Tuning a nanobody against the RutC family protein BU371

The target is BU371, a RutC family protein from Gammaproteobacteria: MNHIIETKDAPKPIGPYSQALKIDNFIILSGQIPIDVISNQIPENIAEQTYLVLKNIKLILVHAKFQVHNIIKTTVFTTDLKKINIINEIYKKFFIDNKSNFPARSCVEVQKLPKNVKIEIEAMAFKK

The starting binder is a nanobody of 112 residues: EVQLVESGGGLVQAGGSLRLSCVASGIDISNSFTAWYRQPPGNERDWVATIYEDLKVYADSVKGRFTVSRDNAKNTLYLQMNSLEPEDTATYYCWDLDNKIWGQGTLVTVSS

Modelled complex:
């Protein structure tokens, strides 16, 4: 049975998708973009964007009764792969601060992302 | 009232140094994602450096010349600027991403 997961603490869907879907002990999140839900603003640089994307992912997971250490896979979409070292520093700190091993990861450069953001991250999590 | 106030700007010769301060009041910046930005005359605002707890990240244009730091007891963010170049001329702002507040800026002018 699929459960639609939605929290107003993270960006609401603006198209035909769910914020996340949960089935049993498994959750899949739609790709998160770095929009602040209170101000509706997108940070200017990729470091701030990476931080906010990961914060949005955590908010959705916690709402669904998962934790960051339950993340088993991420996919990082960026418009500027030359900035991967900056992305990695913030990404690494996020998992370490949440007492998590690093999940499996794909990272790709794309020409364009929604709202002209520089980074989007999707995540999958599992808990026993 | 939440406020960020920058200081330490001024006129400096190329090759010189300046230290900027950003004092926070009404918020505690020790756990915030904070940054320095600059806006050159007639141009868009550019990111300079970020500090978040022990993480420090720099724009390529300032790496090796600028150092960001924080004094948690004084609730103050610093930017040490060395080997200044005319291209570093800008109004410098501090920014707190978590509290979504900008300082008013301090002008740095680097003369040749």
């Amino acid at each position: 049975m699929n459960h639609i997961i939605e929290t107003k603490d993270a960006p609401k869907p603006i198209g035909p998708y769910s914020q996340a879907l949960k089935i049993d002990n498994f959750i899949i999140l739609s790709g998160q973009i770095p929009i602040d839900v209170i101000s509706n603003q997108i940070p200017e640089n990729i470091a701030e964007q990476t931080y906010l994307v990961l914060k949005n992912i955590k908010l959705i997971l916690v709402h669904a009764k998962f934790q960051v250490h339950n993340i088993i896979k991420t996919t990082v979409f960026t418009t500027d792969l030359k900035k991967i070292n900056i992305i990695n520093e913030i990404y690494k700190k996020f998992f370490i601060d949440n007492k998590s091993n690093f999940p499996a990861r794909s990272c790709v450069e794309v020409q364009k992302l929604p709202k002209n953001v520089k980074i989007e991250i999707e995540a999958m999590a599992f808990k026993k | 009232e939440v406020q960020l106030v920058e200081s330490g700007g001024g006129l400096v010769q190329a090759g010189g140094s300046l230290r900027l301060s950003c004092v926070a009041s009404g918020i505690d910046i020790s756990n915030s994602f904070t940054a320095w930005y600059r806006q050159p005359p007639g141009n868009e605002r550019d990111w300079v450096a970020t500090i978040y707890e022990d993480l420090k990240v720099y724009a390529d244009s300032v790496k090796g010349r600028f150092t960001v730091s924080r004094d948690n007891a004084k609730n103050t963010l610093y930017l040490q600027m060395n080997s200044l170049e005319p291209e570093d001329t800008a109004t410098y702002y501090c920014w707190d991403l978590d509290n979504k507040i900008w300082g008013q800026g301090t002008l740095v002018t680097v003369s040749s």

Everything said here about binding, contacts and outcomes alike, comes from computed structures and not from measurement. Residues are numbered sequentially along each chain, without an antibody numbering scheme.

The target's site has a largely helical middle formed by A47, E48, Y51 and I90, against which the binder rests F33 from CDR1, its first binding loop. CDR2 faces the target helix carrying I86, E89 and K93, while CDR3 reaches target Y51, K55 and the loop residue D36. Binder Y37 and W95 hydrogen-bond to target E48. Each step mutates the template, meaning the best design so far.

Problem: What happens with L55F/L97F, which turns leucines in CDR2 and CDR3 into phenylalanines?

Solution: It is a large predicted loss. In the template, L55 lies against target E89, I90 and K93, and L97 against target P43, E48 and Y51. The variant cannot be placed reliably on the target. The rings may be too bulky, but this step cannot separate their effects.

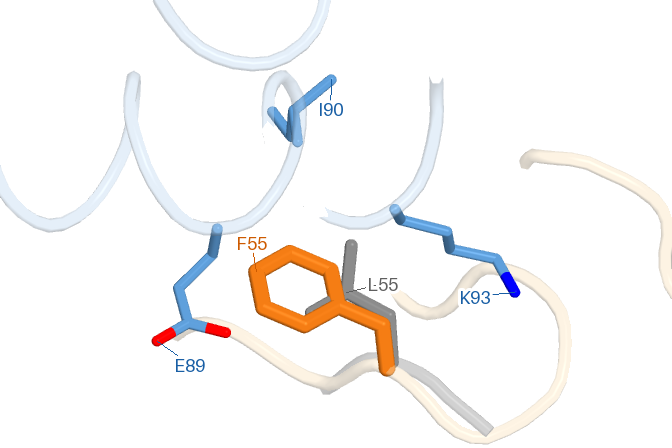
L55F, laid onto the earlier design's pose, with the old side chain in gray, the new one in orange and target E89, I90 and K93 in blue. Each close-up shows one of several predicted models, with close polar atoms joined by dashes; only those that persist from model to model count as bonds in the text.

Problem: How does F33K, an aromatic ring traded for a charged chain in CDR1, fare?

Solution: The variant is a far poorer predicted binder. Binder F33 nestles among target A47, E48, Y51 and I90, and with lysine no dependable complex emerges. Although lysine could in principle pair with target E48, it probably cannot replace a flat, nonpolar face.

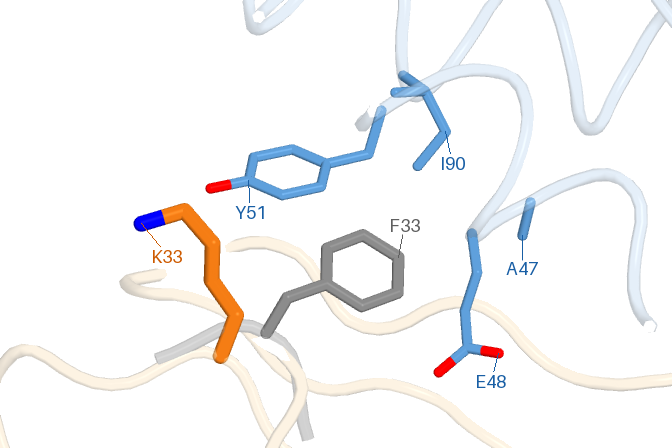
F33K beside target A47, E48, Y51 and I90.

Problem: What does D98S, a small neutral side chain in CDR3, do?

Solution: It is expected to hurt. Binder D98 touches and hydrogen-bonds to target Y51 and forms a salt bridge with target K55. Serine can make hydrogen bonds but has no charge, which may explain the loss, though its contacts are unknown because the variant's placement is uncertain.

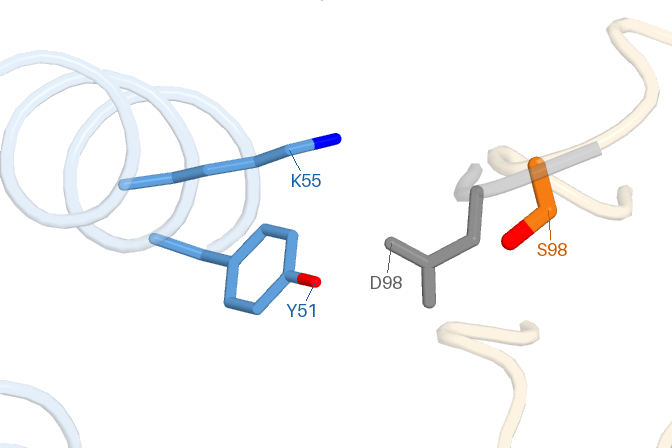
D98S with target Y51 and K55.

Problem: How does L55F behave on its own?

Solution: It is inferior by the score. Leucine's fit against target E89, I90 and K93 gives way to a complex with no trustworthy arrangement. Both side chains are hydrophobic, so size or shape is the likelier difficulty. The starting design remains the template.

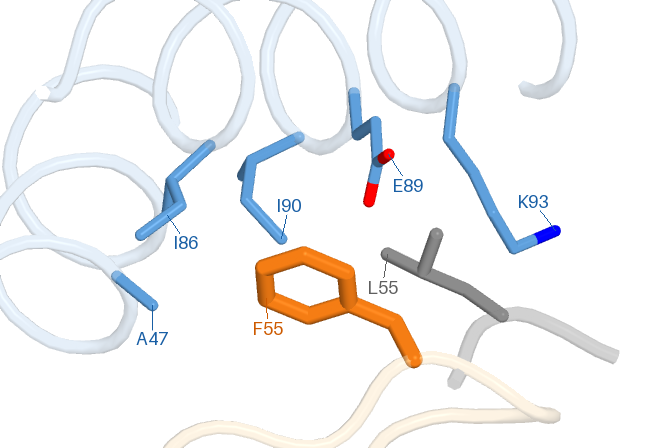
L55F among target A47, I86, E89, I90 and K93.

Problem: What follows from Y52W, which enlarges an aromatic side chain in CDR2?

Solution: This is a predicted gain, and Y52W enters the template. The tyrosine leans on target Y51 and K93, and tryptophan keeps these partners while also reaching target I90. Its wider ring system plausibly covers more of the nonpolar surface between them.

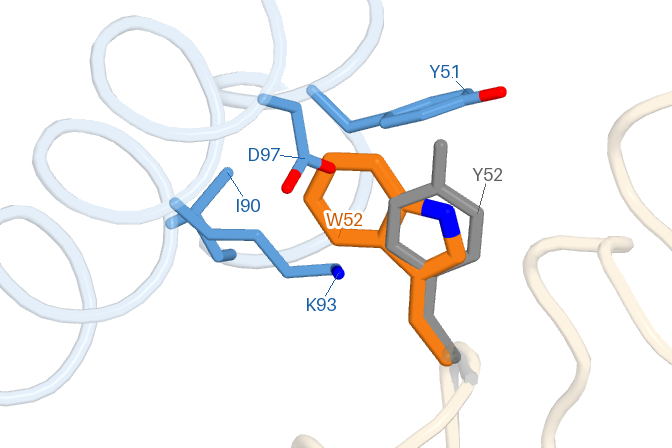
Y52W with target Y51, I90, K93 and D97.

Problem: What does tryptophan do in CDR1, as F33W?

Solution: It is predicted to impair binding, so F33 stays. Old and new rings both meet target A47, E48, Y51 and I90, so the contacts do not explain the difference. Perhaps phenylalanine already fills the available room.

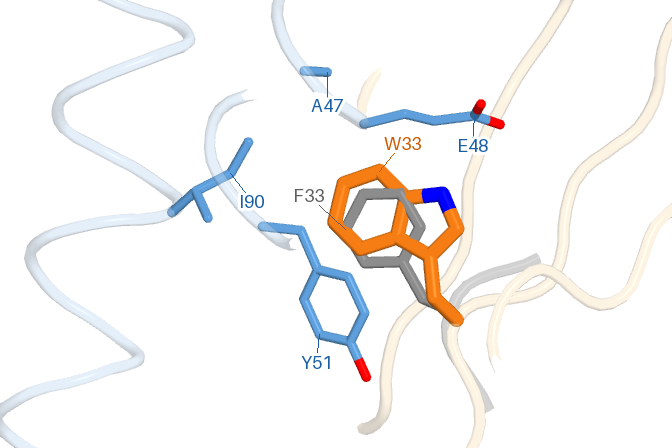
F33W against target A47, E48, Y51 and I90.

Problem: Does K100R, one positive residue for another in CDR3, change anything?

Solution: It is expected to help, and the template now carries Y52W/K100R. Either side chain lies along target D36 and I38 and forms a salt bridge with that aspartate. With the partners unchanged, the reason is a guess: arginine's flat guanidinium group may engage the carboxylate with better geometry.

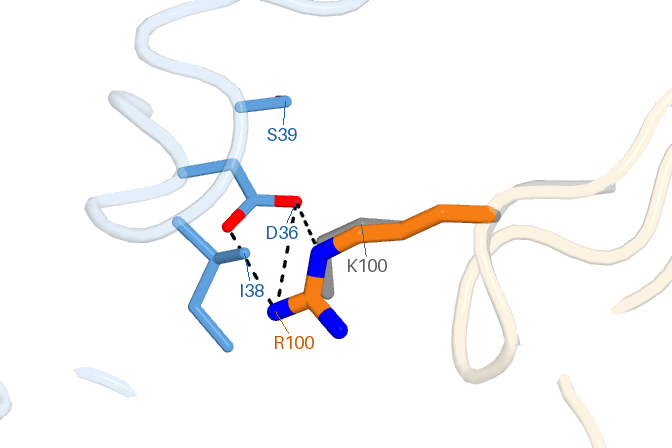
K100R near target D36, I38 and S39.

Problem: With R100 in place, how does F33W fare?

Solution: It again gives a poorer predicted binder. The ring keeps the same target neighbors, while elsewhere binder D54 gains a salt bridge to target K93 and binder L55 loses touch with target E89. This suggests that the larger ring nudges CDR2 along its helix.

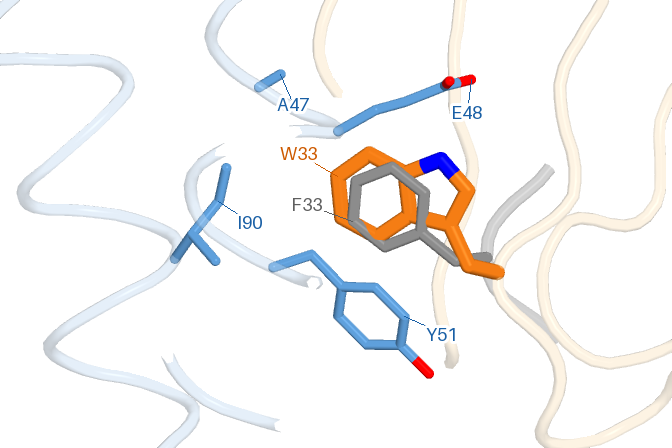
F33W surrounded by target A47, E48, Y51 and I90.

Problem: What comes of V57F/R100E, a ring in CDR2 plus a charge reversal in CDR3?

Solution: The pair is far inferior by the score. In the template, V57 only grazes target A47, whereas R100 pairs with target D36. The variant has no reliable docking arrangement. Repulsion between the new glutamate and target D36 is a reasonable suspicion, but the phenylalanine may also contribute.

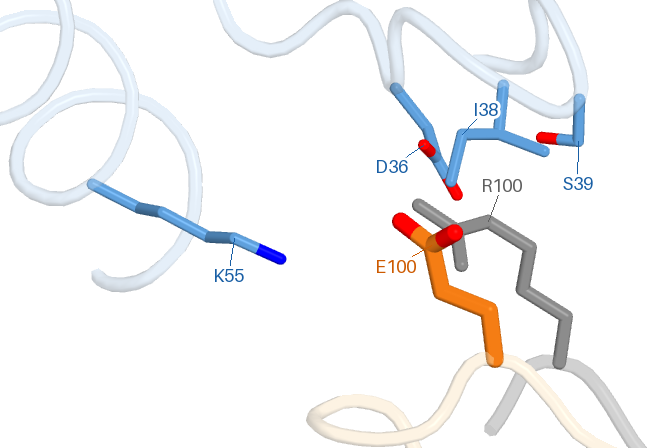
R100E with target D36, I38, S39 and K55.

Problem: What is the effect of L97R, which adds a positive charge to CDR3?

Solution: Predicted binding is about unchanged, and the template keeps L97. Leucine rests on target P43, E48 and Y51. Arginine leaves the proline, keeps the others and forms salt bridges with target D36 and E48. Meanwhile, binder F33 loses its packing with target I90, binder Y37 loses its packing with target E48, and binder D46 comes near the like-charged target E44. The new salt bridges seem to be offset by a poorer fit elsewhere.

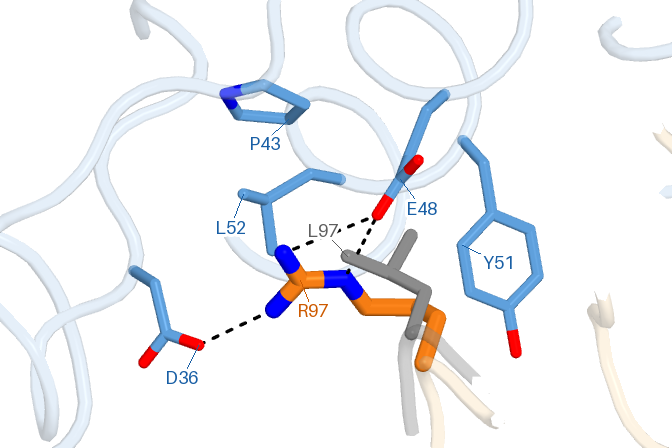
L97R among target D36, P43, E48, Y51 and L52.

Problem: How does F33Y/L55I fare, adding a hydroxyl in CDR1 and moving a branch point in CDR2?

Solution: It is expected to hurt badly. Binder F33 and L55 both bear on target I90 in the template, and with both altered the binder finds no convincing placement. The hydroxyl may be hard to bury, or isoleucine may fit poorly against the helix. Neither mutation can be singled out.

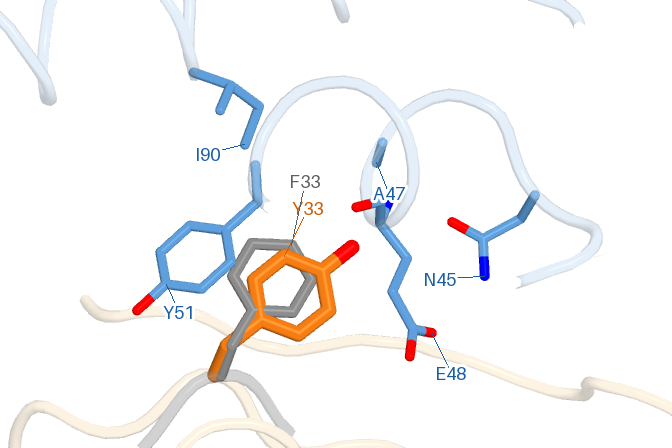
F33Y beside target N45, A47, E48, Y51 and I90.

Problem: What does L55F do now that the template holds W52 and R100?

Solution: The result is a large predicted loss. This time the phenylalanine can be placed, and it meets target E89 and I90 just as leucine does. The contacts offer no explanation, but the losses on both templates suggest that this spot prefers leucine's size and shape.

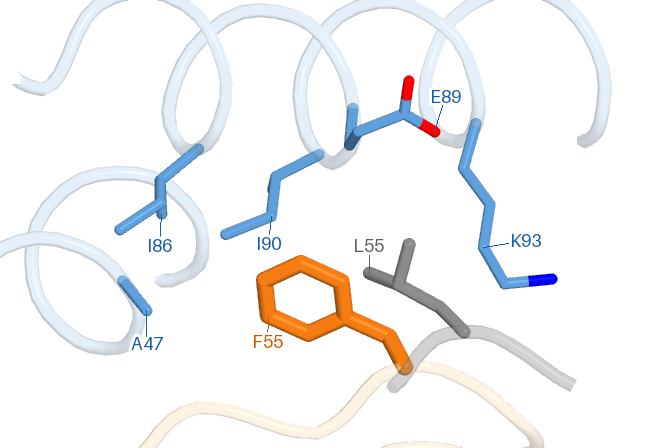
L55F with target A47, I86, E89, I90 and K93.

Problem: What happens with D98E/R100A, which lengthens one CDR3 side chain and trims another?

Solution: It is predicted to impair binding greatly. Glutamate preserves the aspartate's links to target Y51 and K55. Alanine makes no lasting contact, giving up the salt bridge to target D36 and the packing against target I38. It is tempting to blame alanine alone, but a paired change cannot establish that.

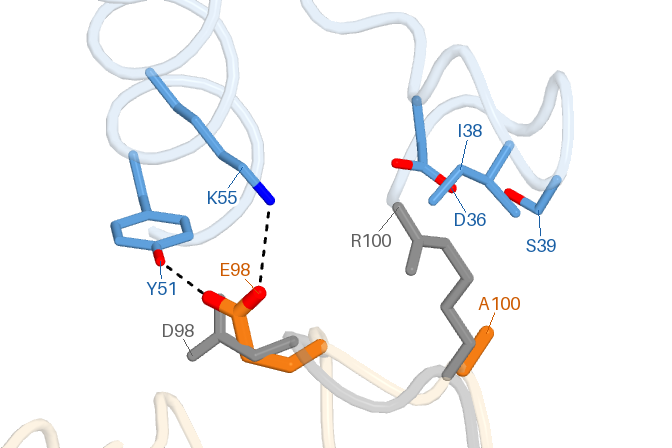
D98E/R100A with target D36, I38, S39, Y51 and K55.

Problem: How does D98E fare by itself?

Solution: It is inferior by the score, though less so than the pair, which implies that R100A adds its own cost. The hydrogen bond to target Y51 and the salt bridge to target K55 persist, leaving the loss unexplained by contacts. Taken with D98S, it suggests that both charge and short reach matter here.

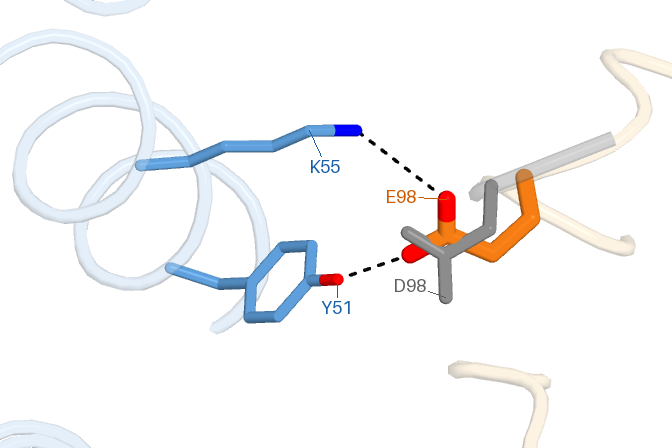
D98E next to target Y51 and K55.

Problem: What does W52L, an aliphatic side chain in place of the CDR2 tryptophan, bring?

Solution: It brings a predicted loss, so W52 stays. Leucine still touches target Y51 and K93 but not target I90. Binder F33 also loses that isoleucine, although binder V57 picks up target I86. Of tyrosine, leucine and tryptophan, only tryptophan reaches target I90, which may be why it does best.

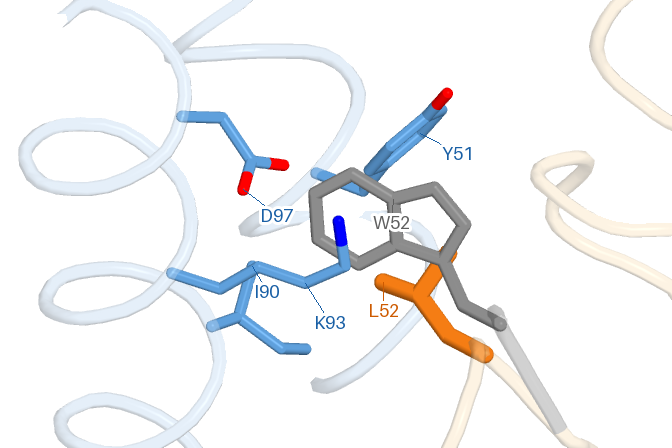
W52L with target Y51, I90, K93 and D97.

Problem: What results from E53D/V57L, which shortens an acid and lengthens a hydrophobic side chain in CDR2?

Solution: The variant is a better predicted binder, and both mutations join the template. Like the glutamate before it, D53 touches target K93, forms a salt bridge with it and sits near the like-charged target D97. Where V57 only brushes target A47, L57 settles against target E89. That added packing may help, but neither mutation is tested alone, so the credit belongs to the pair.

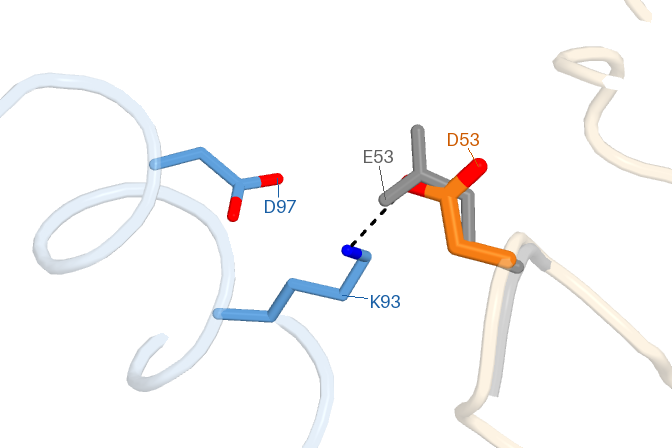
E53D beside target K93 and D97.

The best design overall carries Y52W/E53D/V57L/K100R. It is far superior to the start by the score, and its interface is predicted with confidence. Its sequence is: EVQLVESGGGLVQAGGSLRLSCVASGIDISNSFTAWYRQPPGNERDWVATIWDDLKLYADSVKGRFTVSRDNAKNTLYLQMNSLEPEDTATYYCWDLDNRIWGQGTLVTVSS

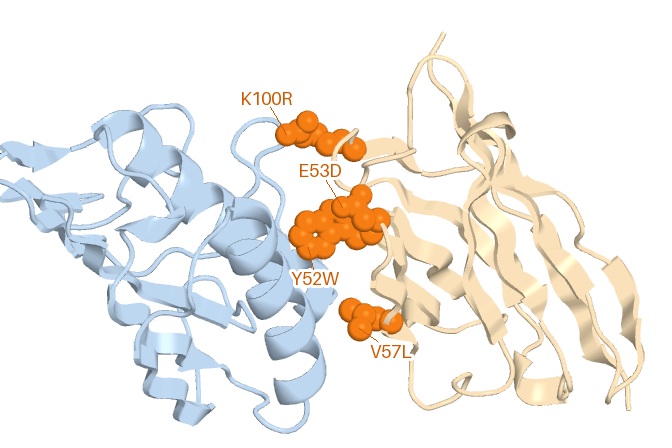
The whole final complex, with the target in pale blue, the binder in pale orange and the side chains that differ from the start as orange spheres.

For this target, the predictions favor a closely fitted hydrophobic center over target Y51 and I90. On the binder, that means phenylalanine at 33, tryptophan at 52 and leucine at 55. Binder Y37 and W95 keep their hydrogen bonds to target E48, though no step tests them. Position 97 accepts leucine or arginine about equally.

Around that center, the predictions favor matched charges: a short aspartate at binder 98 for target Y51 and K55, and arginine at binder 100 for target D36. Aspartate at 53 and leucine at 57 are favored together, facing target K93 and E89 respectively.

The changes expected to hurt are lysine or tryptophan at 33, leucine at 52, phenylalanine at 55, serine or glutamate at 98 and, judging from paired mutations, removal of the positive charge at 100. Extra bulk appears to pay where it reaches new target surface, and at 33 and 55, where it meets only the same neighbors, it is best avoided.